# Mutating a nanobody against an actinomycete alpha/beta hydrolase

The surface this nanobody covers is made mostly of loops. The target, an alpha/beta hydrolase family protein from Actinomycetes, presents a glutamate-bearing loop with accessible backbone groups, next to a patch of aromatic and proline side chains.

Target sequence: MSSPATPVFLAGFGNSEPEHWQSRWYARTGNGVWVTHESWTSPVRDDWVADLEATLVGIAGPKFLVAHSLGCTLVAEWATEHRNPDITGAFLVAPPDVRGENFPTEAVGFDGSEDVRLPFPALLVASENDPYSSLERSRELAGRWGARLANVGRRGHINTASGLGDWEEGRSLLDESFTR

Starting nanobody: EVQLLESGGGEVQPGGSLRLSCAASGFTFSKSRMSWYRQAPGKQREWVSTIVTNGETEYAESVKGRFTISRDNAKNTLYLQMSSLRAEDTAVYYCAKKKKRPYGERRREPAPAYWGQGTLVTVKP

The predicted pose of the binder on its target:
């Protein structure tokens, strides 16, 4: 009998504060792994990819990715160079448009994320009024990644400011999309 | 032509307050991500705060709870309200707007930006 997948959490620019749905999920699961970076406010693509790869190699058994914002971009950048057959899927919340006005000036080297098809099942969760990506741009990105798209309505950037608490709607969406 | 003009700097005692302004022109201010940076003598310029196009704000850990970024789109003006100032806040403060970078071009440095001239904040002992 295989073990349940280890949830692997990938936060975006500035990490996720304790009130963020991602942090709340991490606290509740008890067995999740948080990918850490030396700098959350000066992201360098090669460093972040190396951090993710090192984290994944250190986890035995199946793993499931739970990413927000730049963390989603990181999954795609990592997938341009790496494979891990134990990744069972990815829940990719509010990826930014890397060409958009609000993409962080401080992020360096995240230039390949639109040019990869993800080698595992993925769900891109988009918000209609996300300042980091229009719904149209998110739909285009989902197509490039080979991800399914879920529109959760007007939830801003799906972050602490969105007021989601434990975000039970998101949890249900994840469960429905990745249970068969 | 993009122009950013900072003002409001000056000398202040520890624990004091200042409000910085950045008058912006030459672009659609309301549709622009705007940031404050600062540079202390002998140090690299560091990010302080950002306000994105929908009004959401982000802060460096060192200034959270003490600094407030805001914008007035009708006046094309960016603000930084600083309170509980400390000696380590002494720096030249810069208003910044991101320049667009062609997609696909790899960069080893942050995206280029338009910068103002800076305004000096000095917190005296």
């Amino acid at each position: 009998m295989s073990s349940p997948a280890t949830p692997v959490f990938l936060a975006g620019f500035g990490n996720s504060e304790p009130e963020h749905w991602q942090s709340r999920w991490y606290a509740r699961t008890g067995n999740g792994v948080w990918v850490t970076h030396e700098s959350w406010t000066s992201p360098v693509r090669d460093d972040w990819v190396a951090d993710l790869e090192a984290t994944l190699v250190g986890i035995a058994g199946p793993k499931f990715l739970v990413a927000h914002s730049l963390g989603c971009t990181l999954v795609a950048e990592w997938a341009t160079e790496h494979r891990n057959p134990d990744i069972t899927g990815a829940f990719l919340v509010a990826p930014p448009d890397v060409r958009g006005e609000n993409f962080p000036t401080e992020a360096v080297g995240f230039d390949g994320s639109e040019d990869v098809r993800l080698p595992f099942p993925a769900l891109l969760v988009a918000s209609e009024n996300d300042p980091y990506s229009s719904l149209e741009r998110s739909r285009e990105l989902a197509g490039r990644w080979g991800a399914r798209l879920a529109n959760v309505g007007r939830r801003g950037h799906i972050n602490t400011a969105s007021g989601l608490g434990d975000w039970e709607e998101g949890r249900s969406l994840l469960d429905e999309s990745f249970t068969r | 032509e993009v122009q950013l003009l900072e003002s409001g700097g000056g000398e202040v005692q520890p624990g004091g307050s200042l409000r910085l302004s950045c008058a912006a022109s030459g672009f659609t201010f309301s549709k622009s991500r705007m940031s404050w940076y600062r540079q202390a003598p002998g140090k690299q310029r560091e990010w302080v705060s950002t306000i994105v196009t929908n009004g959401e704000t982000e802060y460096a850990e060192s200034v959270k709870g003490r600094f407030t970024i805001s914008r007035d789109n009708a006046k094309n003006t960016l603000y930084l309200q600083m309170s509980s100032l400390r000696a380590e806040d002494t720096a030249v403060y810069y208003c910044a707007k991101k320049k667009k970078r062609p997609y696909g071009e790899r960069r080893r440095e942050p995206a280029p930006a338009y910068w103002g001239q800076g305004t000096l904040v000095t917190v005296k002992p």

All structures and binding outcomes here are computed predictions, with no affinity measurements behind them. Numbering runs sequentially along each chain and follows no antibody scheme. Mutations are always in the binder, and each mutant is built from and compared with the parent sequence, meaning the best design up to that point.

## 1. A113Q

A113, in CDR3, makes no consistent contact with the target. Replacing it with glutamine is predicted to improve binding, and the mutation joins the parent sequence. Q113 rests against target T105, so the likely benefit is reaching a surface that a methyl group cannot.

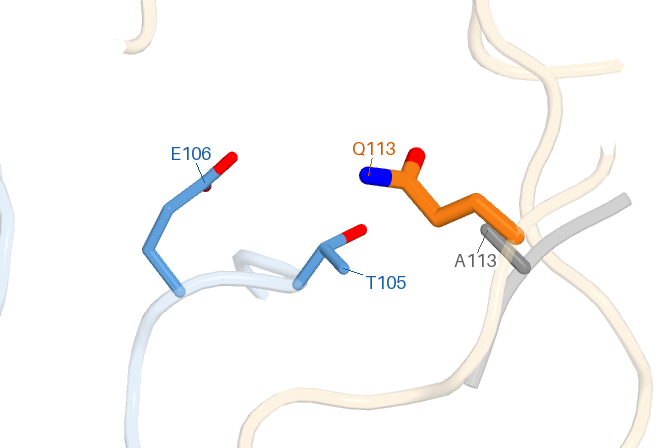
A113Q, with the old side chain in gray, the new one in orange, and target T105 and E106 in blue. The close-ups each come from a single predicted structure, whose polar contacts are dashed; a bond that most other predictions lack is treated as absent in the text.

## 2. V52I

In CDR2, V52 sits against target N102 and P131. The isoleucine mutant outperforms the parent sequence in silico and replaces it. I52 keeps both contacts and adds target Y132, suggesting that the extra carbon fills space beside the ring. Elsewhere, binder R106 gains contact with target D111, while binder E58 loses its hydrogen bond to Y132.

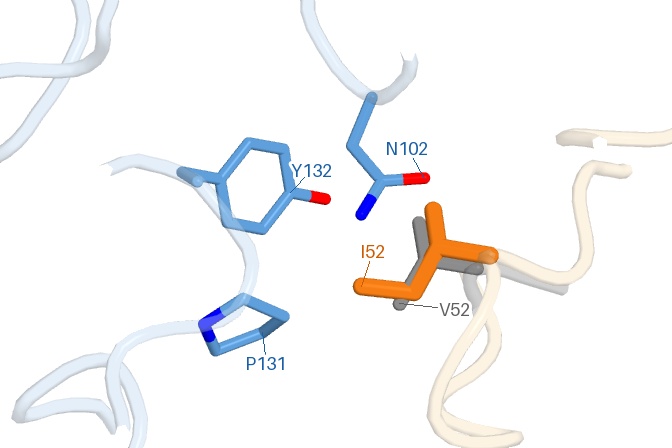
V52I beside target N102, P131 and Y132.

## 3. E56D

E56 of CDR2 only grazes target H157, N159 and A161. Shortening it leaves predicted binding about the same, so E56 stays. The aspartate just brushes target P131, and neither acid seems engaged enough to matter much.

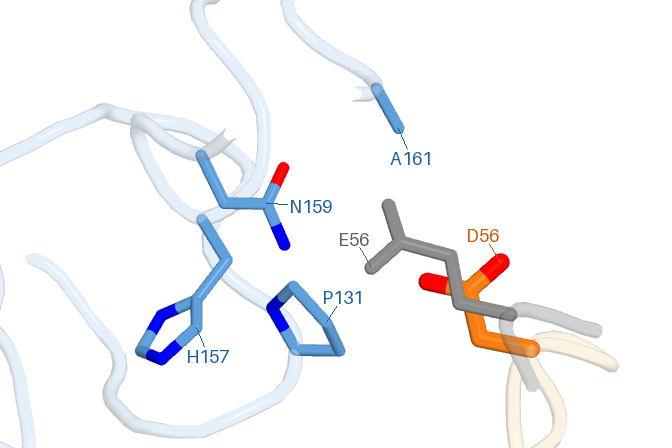
E56D with target P131, H157, N159 and A161.

## 4. R33Q/E56D/R101K/E109D

R33, in CDR1, lies along target E101, N102 and P104. It hydrogen-bonds to T105, forms a salt bridge with E106, and bonds to E101 through its own backbone. Binder E56 is peripheral, R101 has no stable partner, and E109 skims target V108.

This mutant is expected to be a weaker binder and is dropped. Q33 engages only target E101, binder Q113 loses target T105, and the other mutated positions still make little or no contact. Losing the arginine's interactions is a plausible cause, since E56D alone changes little, but the two CDR3 mutations cannot be excluded.

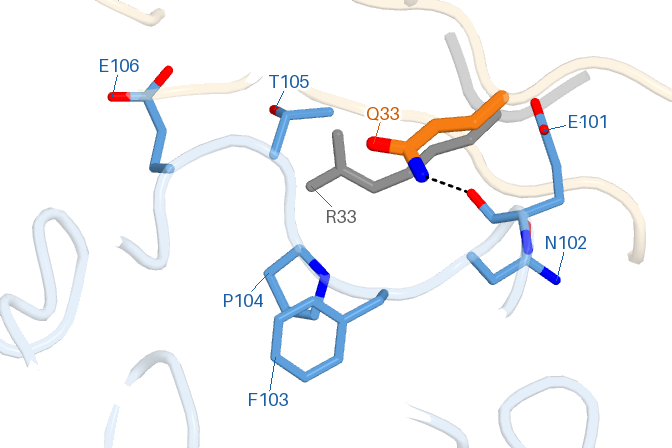
R33Q against the target loop from E101 to E106.

## 5. Q113N

Q113 leans on target T105, and asparagine offers the same amide on a shorter stem. The calculation disfavors the swap, so glutamine remains. N113 hardly reaches T105, which supports the idea that length matters here.

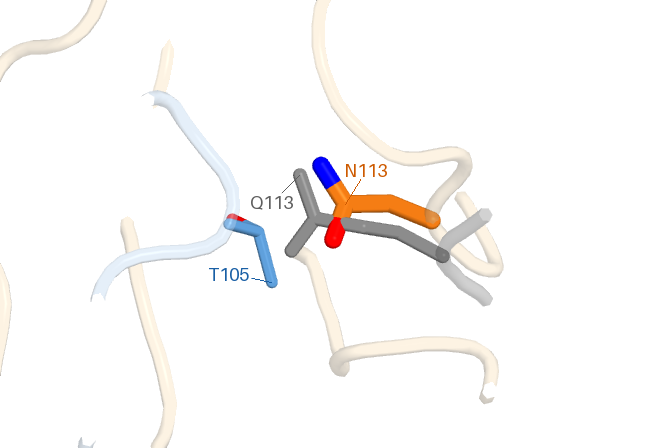
Q113N next to target T105.

## 6. R101Q

Binder R101, in CDR3, has no lasting target contact. Glutamine is favored by the calculation and is carried forward. Q101 has no lasting contact either, so the interface contacts do not explain the gain.

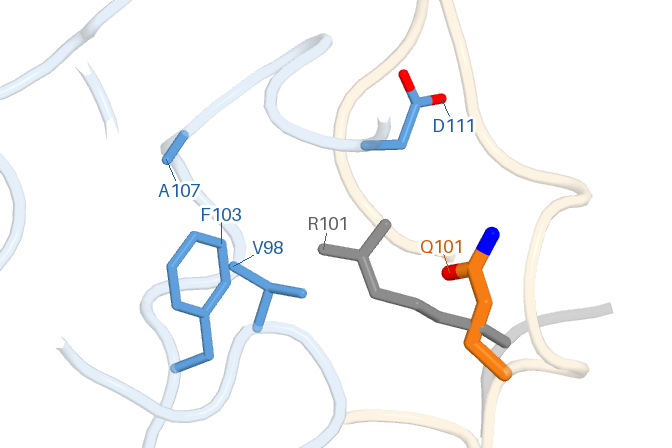
R101Q with target V98, F103, A107 and D111.

## 7. T53V

T53 of CDR2 nestles against target N102 and hydrogen-bonds to it through both backbone and side chain. Valine is predicted to impair binding severely and is rejected. The mutant cannot be placed reliably on the target. Because valine is nearly threonine's shape, with a methyl in place of the hydroxyl, the lost hydrogen bond is the likely cause.

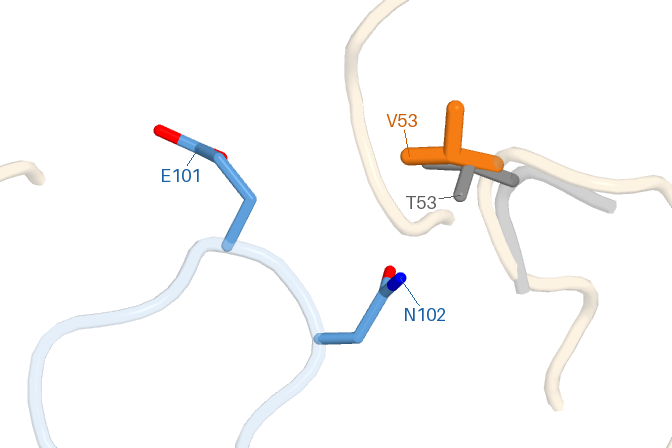
T53V beside target E101 and N102.

## 8. N54Y/K98R/R107Y/P110Y

N54 in CDR2 touches target P131. In CDR3, K98 hydrogen-bonds to the backbone of target G100, E101 and F103 and contacts T105. Binder R107 makes a backbone bond with target G109 and a salt bridge with D111, while binder P110 rests on target V108.

The combination underperforms badly in silico, and the parent sequence stands. No trustworthy complex emerges. Arginine might fit poorly where lysine's compact ammonium group sits, or the tyrosines might crowd the interface, but these effects cannot be separated.

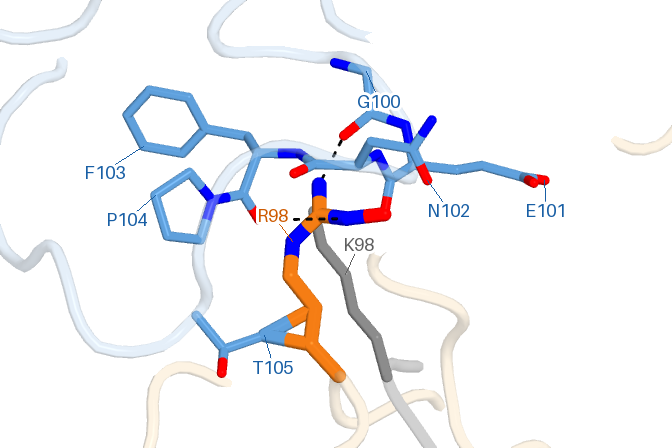
K98R with the target loop from G100 to T105.

## 9. R33A

Alanine removes most of the side chain that R33 extends along target E101, N102 and P104 to T105 and E106. The mutant is expected to be a much weaker binder and is not kept. Its binding geometry is unresolved, but this parent sequence appears to depend on the arginine's packing and polar contacts.

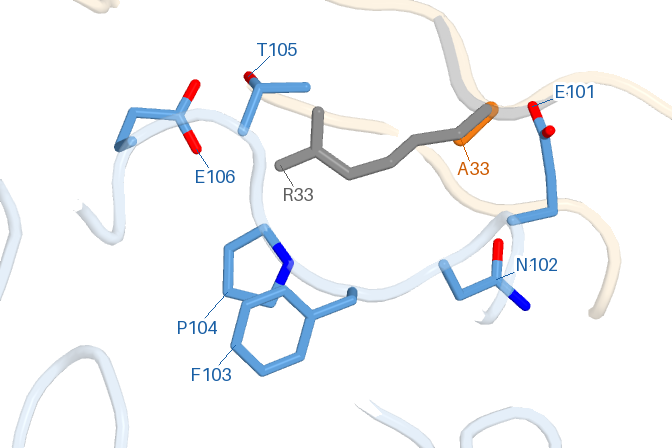
R33A laid onto the parent's pose, with target E101 through E106.

## 10. S32M/R33I/R106T/Q113Y

Binder S32 lightly touches target E101, and binder R106 grazes target G109 and D111. R33 has its extensive loop contacts, and Q113 meets target T105. The calculation strongly disfavors this set, which is discarded. With no dependable model of the complex, loss of R33 is a reasonable suspect, though any of the other mutations could contribute.

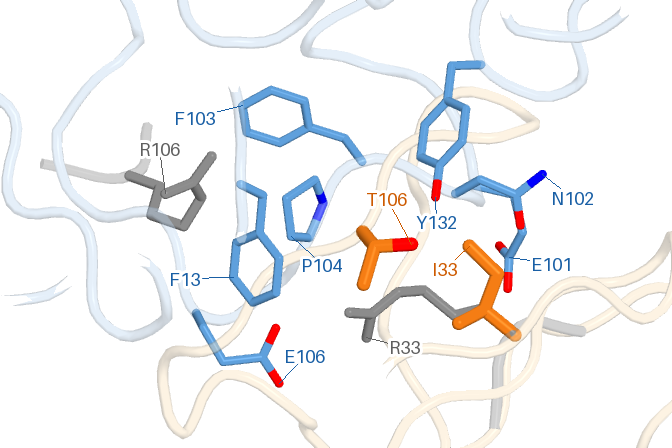
R33I and R106T laid onto the parent's pose, with target residues including F13, E101, N102, E106 and Y132.

## 11. P112K

P112 in CDR3 has no regular partner on the target. Lysine makes essentially no difference to predicted binding, and proline is retained. K112 finds no partner either, which probably explains the tolerance.

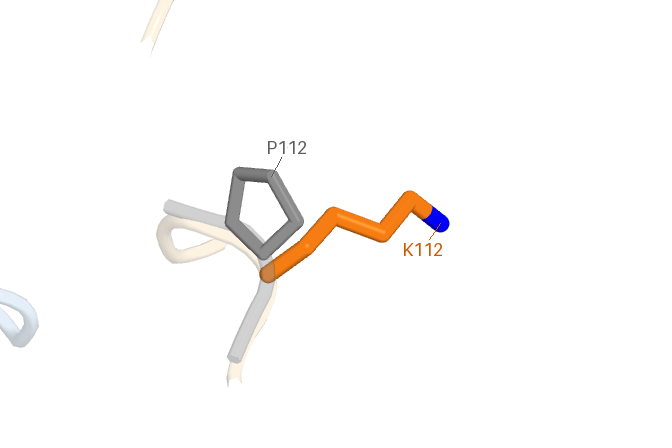
P112K, with no target residue near enough to be drawn.

## 12. T53N

Here the threonine that hydrogen-bonds to target N102 gives way to another polar residue. The mutation is predicted to impair binding, so T53 stays. N53 makes only glancing contact with target N102 and P131, and the hydrogen bonds are gone. Together with the valine result, this suggests that the site needs a precisely placed hydroxyl, with neither shape nor polarity sufficient alone.

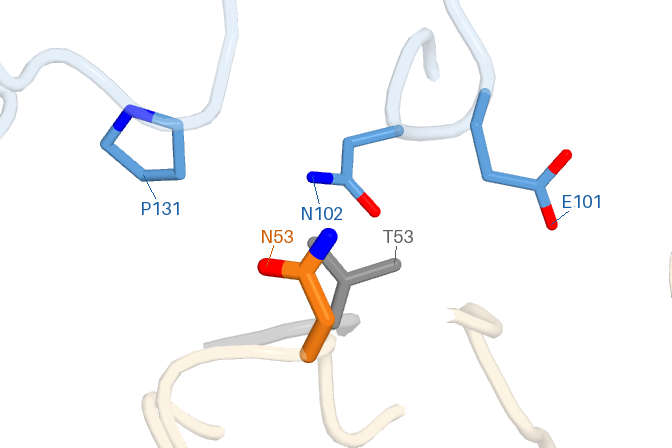
T53N near target E101, N102 and P131.

## 13. R33H/E58P/R106Y/P110L

Along with the loop-binding R33, this mutant changes E58 in CDR2, which in the current parent touches target F13 and hydrogen-bonds to Y132. Binder R106 skims target G109 and D111, and binder P110 contacts target V108.

In silico, it falls far short of the parent sequence and is set aside. No bound arrangement is predicted with confidence. Histidine lacks arginine's reach and proline could distort the backbone, but neither effect is isolated.

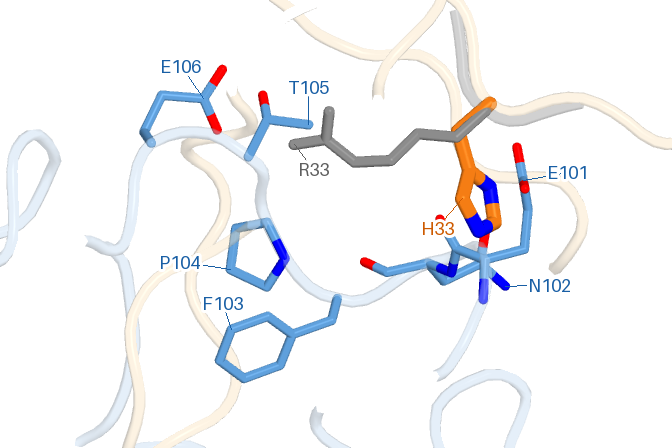
R33H laid onto the parent's pose, alongside target E101 through E106.

## 14. K98H

K98 donates hydrogen bonds to the backbone of target G100, E101 and F103 and lies against T105. Histidine is predicted to impair binding greatly, so lysine is kept. The calculation finds no convincing placement for the mutant. A short, mostly neutral ring probably cannot replace a flexible chain that delivers a positive charge among backbone carbonyls.

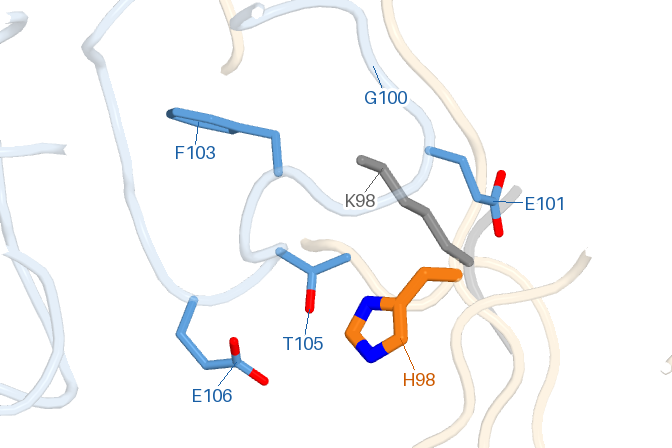
K98H laid onto the parent's pose, with target G100, E101, F103, T105 and E106.

## 15. S32K/R33K/E56R/E58R

S32 brushes target E101, and E56 brushes target N159 and A161. R33 holds the acidic loop, while E58 contacts target F13 and Y132. A far weaker binder is expected, and none of these mutations is adopted. There is no reliable structure to inspect, but added positive charge is apparently no substitute for specific contacts, even near an acidic loop.

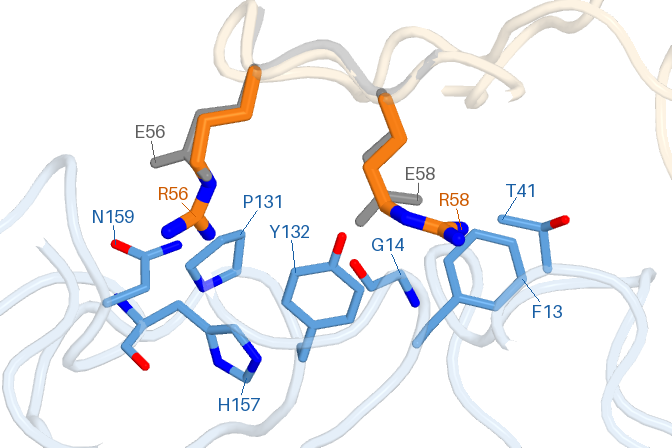
E58R and E56R laid onto the parent's pose, with target residues including F13, Y132, H157 and N159.

## 16. R33A/E58Q/Y103R/E109G

R33 spans the target loop from E101 to E106, and E58 meets target F13 and Y132. In CDR3, Y103 lies against target R99, and E109 grazes target V108. The combination outperforms in silico and becomes the parent sequence.

A33 retains only the backbone bond and packing with target E101, while Q58 preserves the glutamate's contacts. R103 still touches target R99 and forms a salt bridge with E114, although it sits near the like charges of target R99, R137 and R144. G109 remains marginal, and binder A111 loses its backbone bond and packing with target T105.

Since R33A alone is strongly disfavored, the accompanying mutations appear to compensate. The salt bridge may help, as may removing two acids near an acidic surface, but no single mutation can be credited.

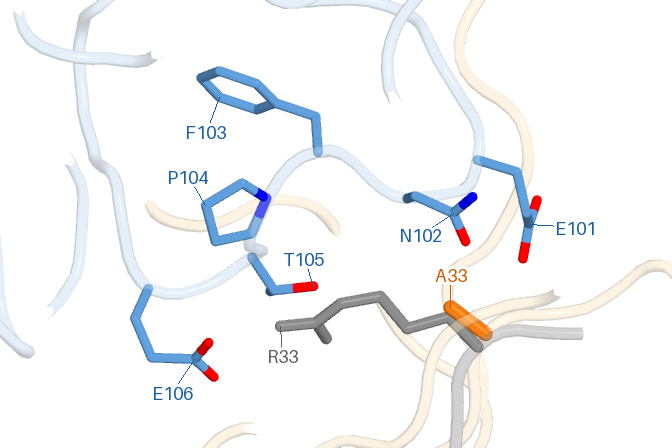
R33A facing target E101 through E106.

## 17. Q58M

Q58 contacts target F13 and hydrogen-bonds to Y132. Methionine comes out about level in the calculation, so glutamine stays. M58 keeps the F13 contact without the hydrogen bond, implying that the bond contributes little or that nonpolar packing offsets its loss.

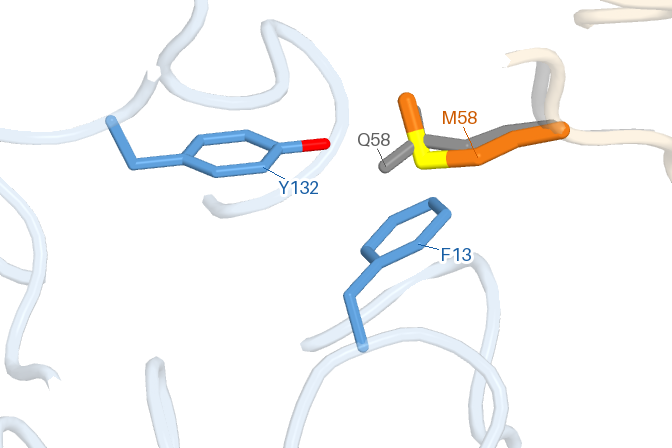
Q58M beside target F13 and Y132.

## 18. A33R

A33 touches only target E101, and this mutation restores the original arginine. Predicted binding is about unchanged, and alanine is retained. R33 regains target N102, P104 and the E106 salt bridge. Binder K98 and A111 pick up contacts with target T105, while Q58 loses its bond to target Y132. The arginine seems dispensable in this background, which also suggests that alanine itself does not drive the gain in mutant 16.

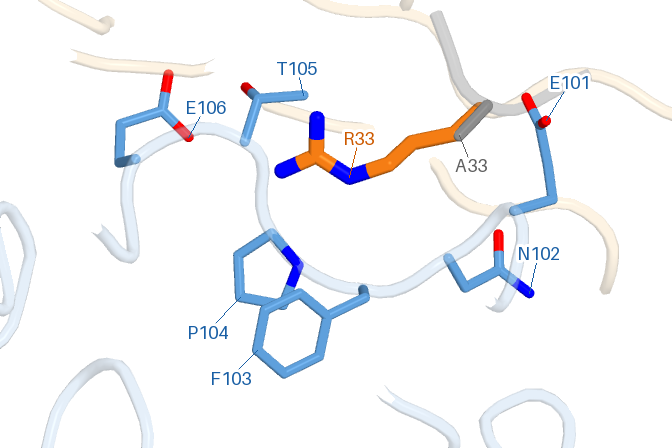
A33R along target E101 through E106.

## The best design and what the target wants

The best design overall is mutant 16: EVQLLESGGGEVQPGGSLRLSCAASGFTFSKSAMSWYRQAPGKQREWVSTIITNGETQYAESVKGRFTISRDNAKNTLYLQMSSLRAEDTAVYYCAKKKKQPRGERRRGPAPQYWGQGTLVTVKP

It carries R33A/V52I/E58Q/R101Q/Y103R/E109G/A113Q. It is expected to be a much stronger binder than the starting nanobody, and its interface is modelled with confidence.

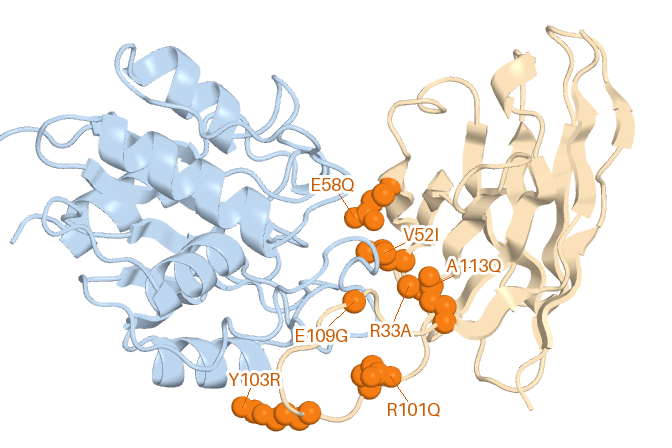
The whole final complex, with the target in pale blue, the binder in pale orange, and side chains that differ from the start as orange spheres.

Above all, the predictions favor precise hydrogen bonding to the target loop from G100 to E106. That means lysine at binder position 98 for the loop's backbone and threonine at 53 for target N102. Framework Y37 bonds to target E106, and framework W47 lies against target F13, T41 and E106, though neither is tested by mutation.

Around that core, they favor side chains long enough to reach neighboring surface: isoleucine at 52 against target P131 and Y132, and glutamine at 113 against target T105. Binder position 58 accepts glutamine or methionine against target F13. Glutamine is preferred to arginine at binder position 101, for no evident structural reason.

The predictions argue against replacing binder K98 or T53, shortening Q113, or loading CDR1 and CDR2 with positive charge all at once. They also favor keeping arginine at 33 unless other changes support its removal, as E58Q/Y103R/E109G together appear to do.